# Nanobody design against small ribosomal subunit protein eS24

The target is archaeal eS24: MELEIIKKKENPLLHRMEIEFVVRHPKERTPSRNEVRNLIGKNMGAEVERVIIDRMRTTFGMQLVKGYCKIYENVDFAKKIEPDFILIRHGLKEKKGE

Starting nanobody (each chain is numbered sequentially): QVQLQESGGGLVQAGGSLRLSCAASGRLSPNFTMGWFRQAPGKEREFVAAVRLIDGSTYYADSVKGRFTISRDNAKNTVFLQMNSLKPEDTAVYYCAGMNFGLLSSSPLAYSYWGKGTQVTVSS

Predicted structure:
């Protein structure tokens, strides 16, 4: 599976890089969010915990995933800025009562 | 926002040495990373070395390990590439590259800022 960067934008006020991406996976199953996070972190040189997938969509029959992610300067900025449901989805915050 | 200016390229005989400089200007985060890529005619741009300015962490391509050293002068937002034991296959245009937010990568996809390049030619 291969990463393609469509657009990069620096957001210094939010301490993050903002990325529109495509992941092509010919002859492979659709990658999970964590598999995509790991691929992005590897290519961009960031720890996976700093990579937040905002949204990601498959295109039927095209063997690709299109999405938007953010890479924070460190995980503490992600924890301050992202809503709780995103942090929980990424394993950066525990659900209440668990 | 960030401008990169290379200097120090030139012609050198095999076995010789050359030192490249890259000065960054503009709005750098404290976690700015600077590095070098090179491109020979008809080839893809190849990673050479990078350094994260805040902590001095370095990363080198295997092809240059032990011969090239990247260093920094944070007071001037400048990095240097000391190239020793040069070989004809080191002949290329050398590009300075940069990125914010504490990234450190050998992938050109990661880098947001690029200089215009400086020619290094190593004769036999």
């Amino acid at each position: 599976m291969e990463l393609e960067i469509i657009k990069k934008k620096e957001n210094p006020l939010l301490h993050r890089m903002e990325i529109e991406f495509v992941v092509r996976h010919p002859k492979e199953r659709t990658p999970s969010r964590n598999e995509v996070r790991n691929l992005i972190g590897k290519n961009m040189g960031a720890e996976v915990e700093r990579v937040i997938i905002d949204r990601m969509r498959t295109t039927f029959g095209m063997q690709l995933v299109k999405g938007y992610c953010k890479i924070y300067e460190n995980v503490d900025f992600a924890k301050k800025i992202e809503p709780d449901f995103i942090l929980i989805r990424h394993g950066l915050k525990e659900k209440k009562g668990e | 926002q960030v401008q990169l200016q290379e200097s120090g390229g030139g012609l050198v005989q095999a076995g010789g040495s050359l030192r490249l400089s890259c000065a960054a200007s503009g709005r750098l985060s404290p976690n700015f990373t600077m590095g070098w890529f090179r491109q020979a005619p008809g080839k893809e741009r190849e990673f050479v070395a990078a350094v994260r300015l805040i902590d001095g962490s370095t990363y080198y391509a295997d092809s240059v390990k032990g011969r090239f050293t990247i260093s920094r002068d944070n007071a001037k937002n400048t990095v240097f590439l000391q190239m020793n034991s040069l070989k004809p296959e080191d002949t290329a245009v050398y590009y300075c590259a940069g990125m914010n937010f504490g990234l450190l990568s050998s992938s050109p996809l990661a880098y947001s800022y690029w200089g215009k390049g400086t020619q290094v030619t190593v004769s036999s």

All structures and outcomes here are computed, and none has been checked by experiment.

## 1. G102K

Q: What happens when lysine replaces the binder's Gly102, in CDR3?

A: G102K is predicted to destabilize the complex. Gly102 only grazes target Gly45 and Arg50, whereas Lys102 packs against Glu73 and forms a backbone hydrogen bond to Arg50. However, binder Asn31 and Phe101 lose packing on Glu73 and Glu10, respectively, so the larger residue may unsettle its neighbors. The starting design remains the incumbent.

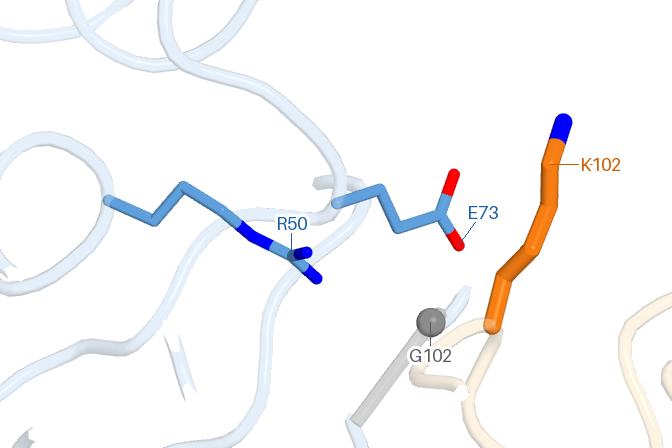
G102K with target Arg50 and Glu73 (old side chain gray, new orange, target residues blue). These views use one predicted model apiece and draw its polar contacts as dashes; a bond that most other predictions lack is treated as absent in the text.

## 2. Y111R

Q: How does arginine compare with tyrosine at CDR3 position 111?

A: The mutant ranks far lower. Tyr111 hydrogen-bonds to target Lys8 through its backbone, while the mutant has no reliable pose. Arginine could make the same bond, so the contacts leave this unexplained.

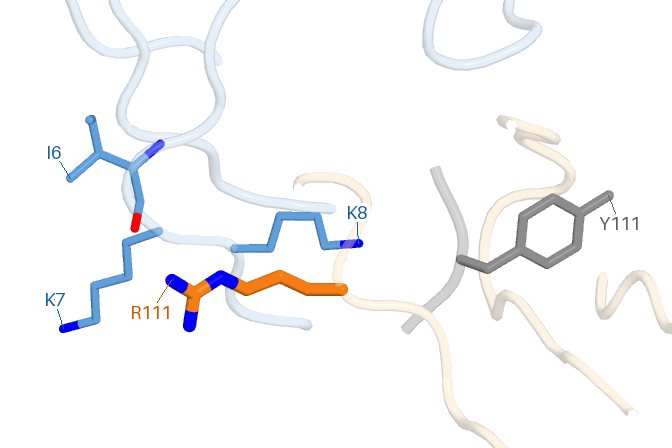
Y111R laid onto the earlier pose, with target Ile6, Lys7 and Lys8.

## 3. S105M

Q: What does methionine do in place of CDR3's Ser105?

A: S105M is computed to be unfavorable. Ser105 hydrogen-bonds to the backbone of target Asn43 and packs against Met44, both helical residues. Met105 has no hydroxyl and holds no consistent contact. Binder Ser107 picks up the Asn43 bond, apparently without compensating.

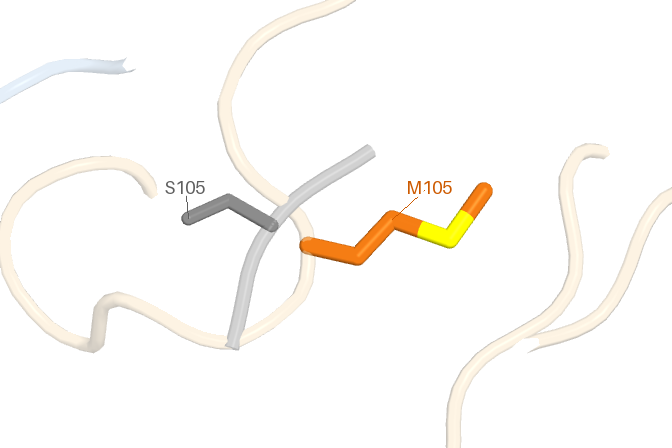
S105M, with the old binder laid onto the new pose and no target residue close enough to draw.

## 4. L103A

Q: What follows from shortening CDR3's Leu103 to alanine?

A: The mutation is predicted to be deleterious. Leu103 rests against target Ala46, and with alanine the binder's placement becomes uncertain. A methyl group may offer too little nonpolar surface.

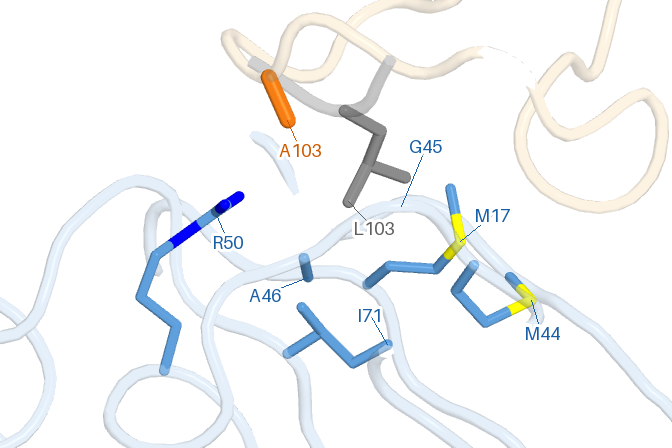
L103A with target Met17, Met44, Gly45, Ala46, Arg50 and Ile71.

## 5. S107G

Q: How does glycine fare at CDR3 position 107?

A: S107G ranks lower. Ser107 packs against target Asn43, which glycine hardly reaches. Although new hydrogen bonds appear elsewhere, binder Phe101 loses its Pro12 packing and Arg50 bond, suggesting that the loop shifts.

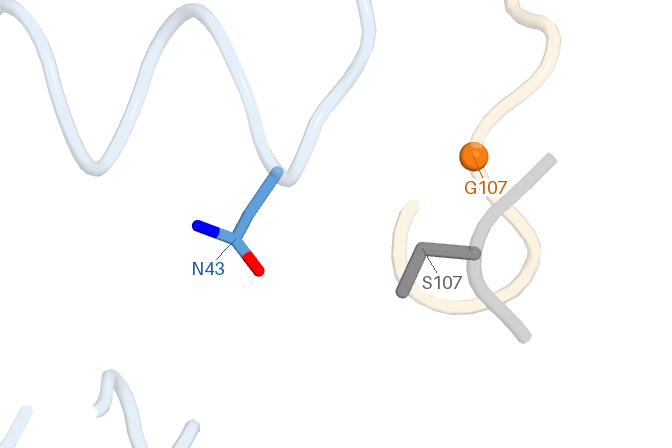
S107G with target Asn43.

## 6. L103H

Q: What is the effect of histidine at binder position 103?

A: L103H is predicted to destabilize the complex. Leucine's packing on target Ala46 gives way to an uncertain pose. Together with L103A, this suggests that the site needs both bulk and nonpolar character.

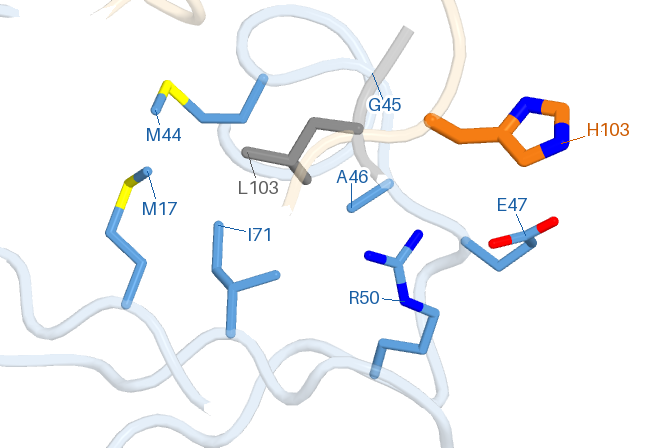
L103H with target Met17, Met44, Gly45, Ala46, Arg50 and Ile71.

## 7. S112D

Q: What happens when CDR3's Ser112 becomes aspartate?

A: This mutation is computed to be strongly unfavorable. Ser112 lightly brushes target Lys8, Glu10 and Met17, and the mutant cannot be placed reliably. Repulsion between aspartate and Glu10 is a plausible cause.

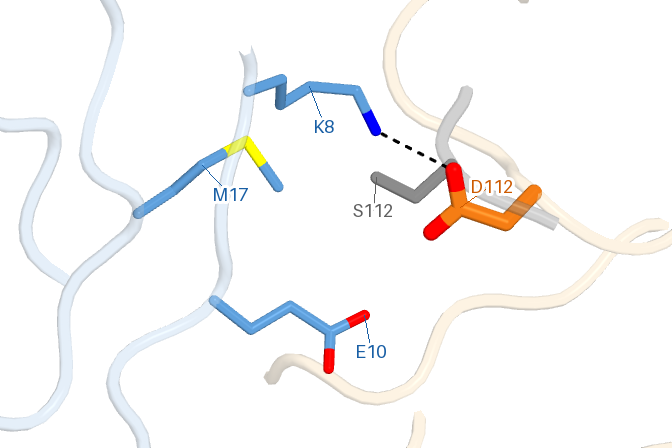
S112D with target Lys8, Glu10 and Met17.

## 8. N100R and F101D

Q: How do N100R and F101D, adjacent in CDR3, act together?

A: The pair is predicted to be highly deleterious. Asn100 hydrogen-bonds to target Glu10, while Phe101 packs against Glu10, Pro12, His15, Arg16, Met17 and Glu73. No dependable pose emerges for the mutant. Trading that ring for a carboxylate among glutamates looks costly, but this mutant alone cannot separate the mutations.

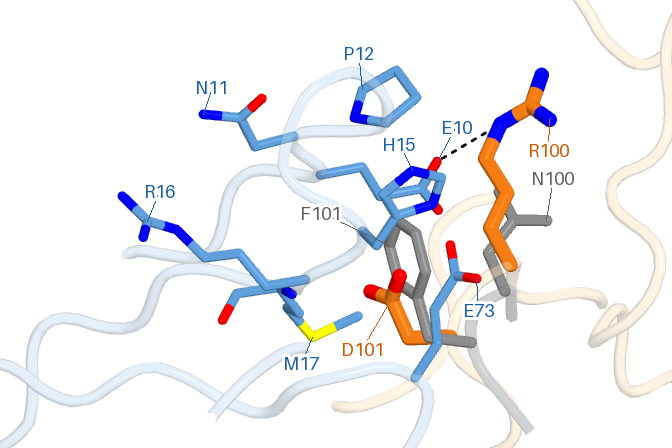
N100R and F101D with target Glu10, Pro12, His15, Arg16, Met17 and Glu73.

## 9. G102Q and L109F

Q: What comes of combining G102Q and L109F in CDR3?

A: The mutant ranks far lower. Gly102 makes little contact, while Leu109 packs on target strand residue Ile5 and forms a backbone hydrogen bond to Lys8. The mutant's pose is uncertain. Added bulk at either position could be responsible.

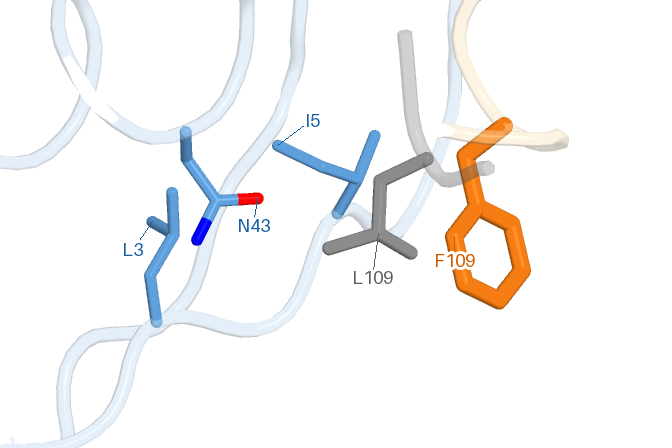
L109F with target Leu3, Ile5 and Asn43.

## 10. N100R

Q: What does N100R do on its own?

A: It is predicted to stabilize the complex and becomes the incumbent. Arg100 keeps asparagine's packing on target Glu10 and replaces the hydrogen bond with a salt bridge. Charge pairing probably explains the gain, and the result points to F101D as the liability in mutant 8.

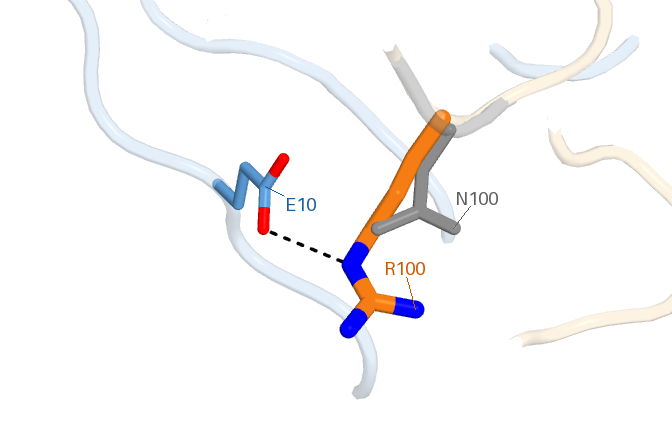
N100R with target Glu10.

## 11. S105T

Q: How does threonine compare with serine at binder position 105?

A: S105T is computed to be unfavorable. Thr105 still packs against target Met44 but loses the hydrogen bond to Asn43's backbone. Its extra methyl may misdirect the hydroxyl. Like methionine, it lacks serine's bond.

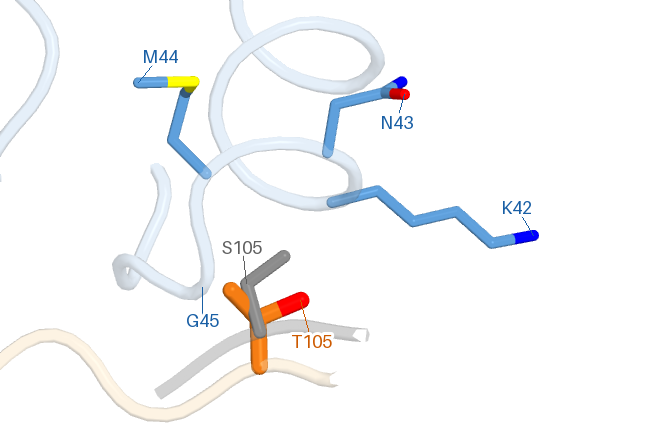
S105T with target Lys42, Asn43, Met44 and Gly45.

## 12. G102N

Q: How does asparagine fare at binder position 102?

A: G102N ranks lower. Like glycine, Asn102 only skims the target, here at Gly45, Arg50 and Glu73. Binder Leu103 and Ser107 lose their packing on Ala46 and Asn43. Every replacement tried here ranks lower, so the loop may need glycine's small size or backbone freedom.

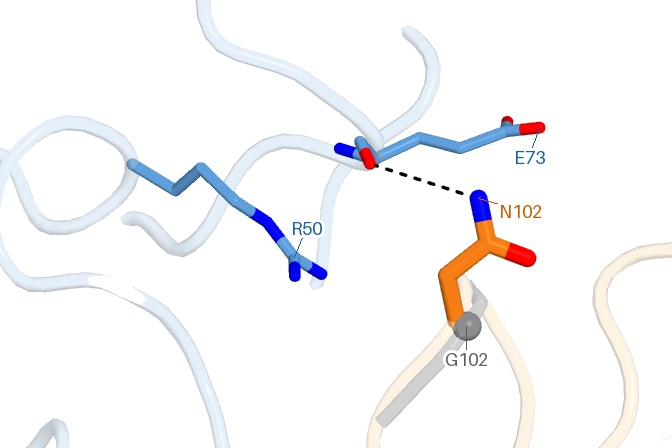
G102N with target Arg50 and Glu73.

## 13. L104I and A110I

Q: What results from isoleucine at CDR3 positions 104 and 110?

A: The pair is predicted to be beneficial and becomes the incumbent. Backbone-to-backbone hydrogen bonding at 104 extends from target Gly45 to include Met44. Ile110 retains alanine's Met44 packing and also reaches Ile5. Elsewhere, Arg52 in the binder's CDR2 bonds to Gly45's backbone and Ser112 to Glu10, while Leu103 leaves Ala46. This mutant alone cannot apportion the credit.

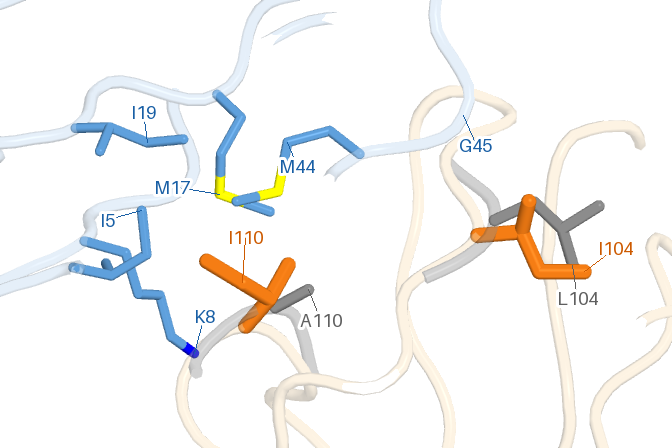
L104I and A110I, with the old binder laid onto the new pose and target Ile5, Lys8, Met17, Ile19, Met44 and Gly45.

## 14. I110A

Q: What happens when binder position 110 returns to alanine?

A: I110A is predicted to be neutral, so the incumbent keeps Ile110. Alanine gives up target Ile5 but still packs on Met44. This suggests that L104I supplies most of the preceding gain, perhaps because its branched side chain favors an extended backbone suited to hydrogen bonding.

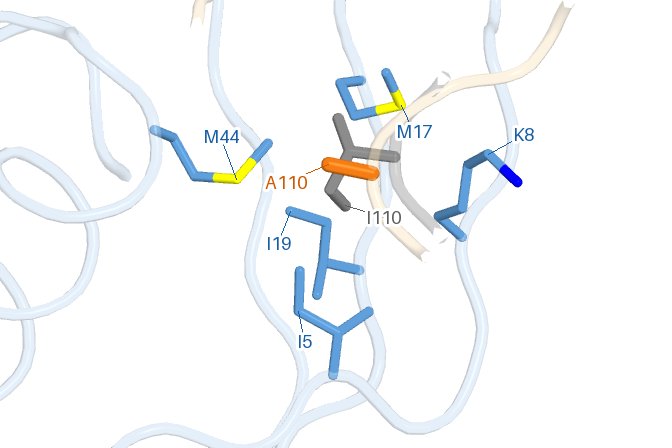
I110A with target Ile5, Lys8, Met17, Ile19 and Met44.

## 15. S107Y

Q: What does tyrosine do at binder position 107?

A: S107Y is predicted to stabilize the complex and becomes the incumbent. Ser107 by now only brushes target Ile5. Tyr107 packs against Leu3, Ile5, Asn43 and Met44 and hydrogen-bonds to Leu3's backbone. Binder Leu103 also gains packing on Ile71, and Ile110 on Ile19. The ring seems to span strand and helix, which neither serine nor glycine can do.

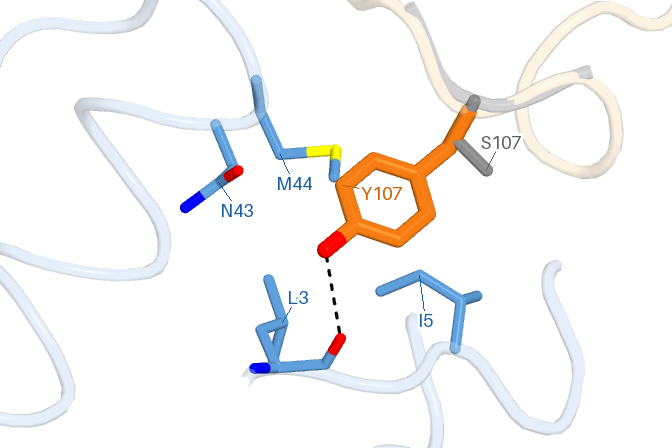
S107Y with target Leu3, Ile5, Asn43 and Met44.

## 16. N31R

Q: What is the effect of arginine in place of CDR1's Asn31?

A: The mutant ranks about level with the incumbent, which keeps Asn31. Both residues pack against and hydrogen-bond to target Glu73, arginine through the glutamate's backbone. Arg31 also sits near target Arg50, whose like charge may offset any benefit.

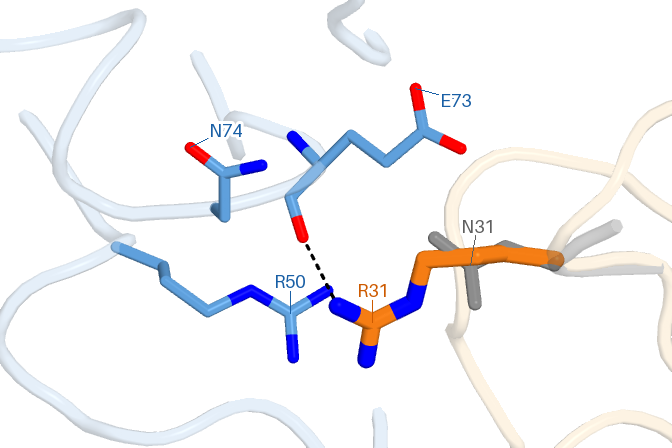
N31R with target Arg50, Glu73 and Asn74.

## What this target wants

The best design is mutant 15, carrying N100R, L104I, S107Y and A110I. It ranks far higher than the start, and its interface is predicted with confidence.

Final sequence: QVQLQESGGGLVQAGGSLRLSCAASGRLSPNFTMGWFRQAPGKEREFVAAVRLIDGSTYYADSVKGRFTISRDNAKNTVFLQMNSLKPEDTAVYYCAGMRFGLISSYPLIYSYWGKGTQVTVSS

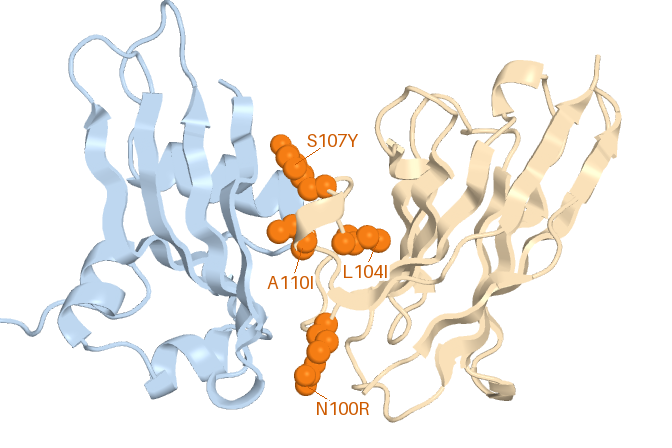
The final complex, with the target pale blue, the binder pale orange and side chains that differ from the start as orange spheres.

CDR3 carries most of the modelled interface. The predictions favor arginine at binder position 100 beside target Glu10, although the final model shows packing there rather than a salt bridge. They favor keeping Phe101's broad aromatic contact and a bulky nonpolar Leu103, which ends up against target Met17 and Ile71.

Along the target's Asn43 to Gly45 stretch, they favor backbone hydrogen bonding from binder Ile104 and a small hydroxyl from Ser105. Binder Tyr107 covers the largely nonpolar patch of Leu3, Ile5 and Met44. Leu109 and Tyr111 hold target Lys8 through their backbones, while Ser112 and Tyr113 hydrogen-bond to Glu10. Binder positions 31 and 110 tolerate either residue tried.

The predictions argue against acidic side chains near target Glu10, and against replacing binder Gly102, shrinking Leu103 or making it polar, enlarging Ser105, or putting glycine at 107 or arginine at 111.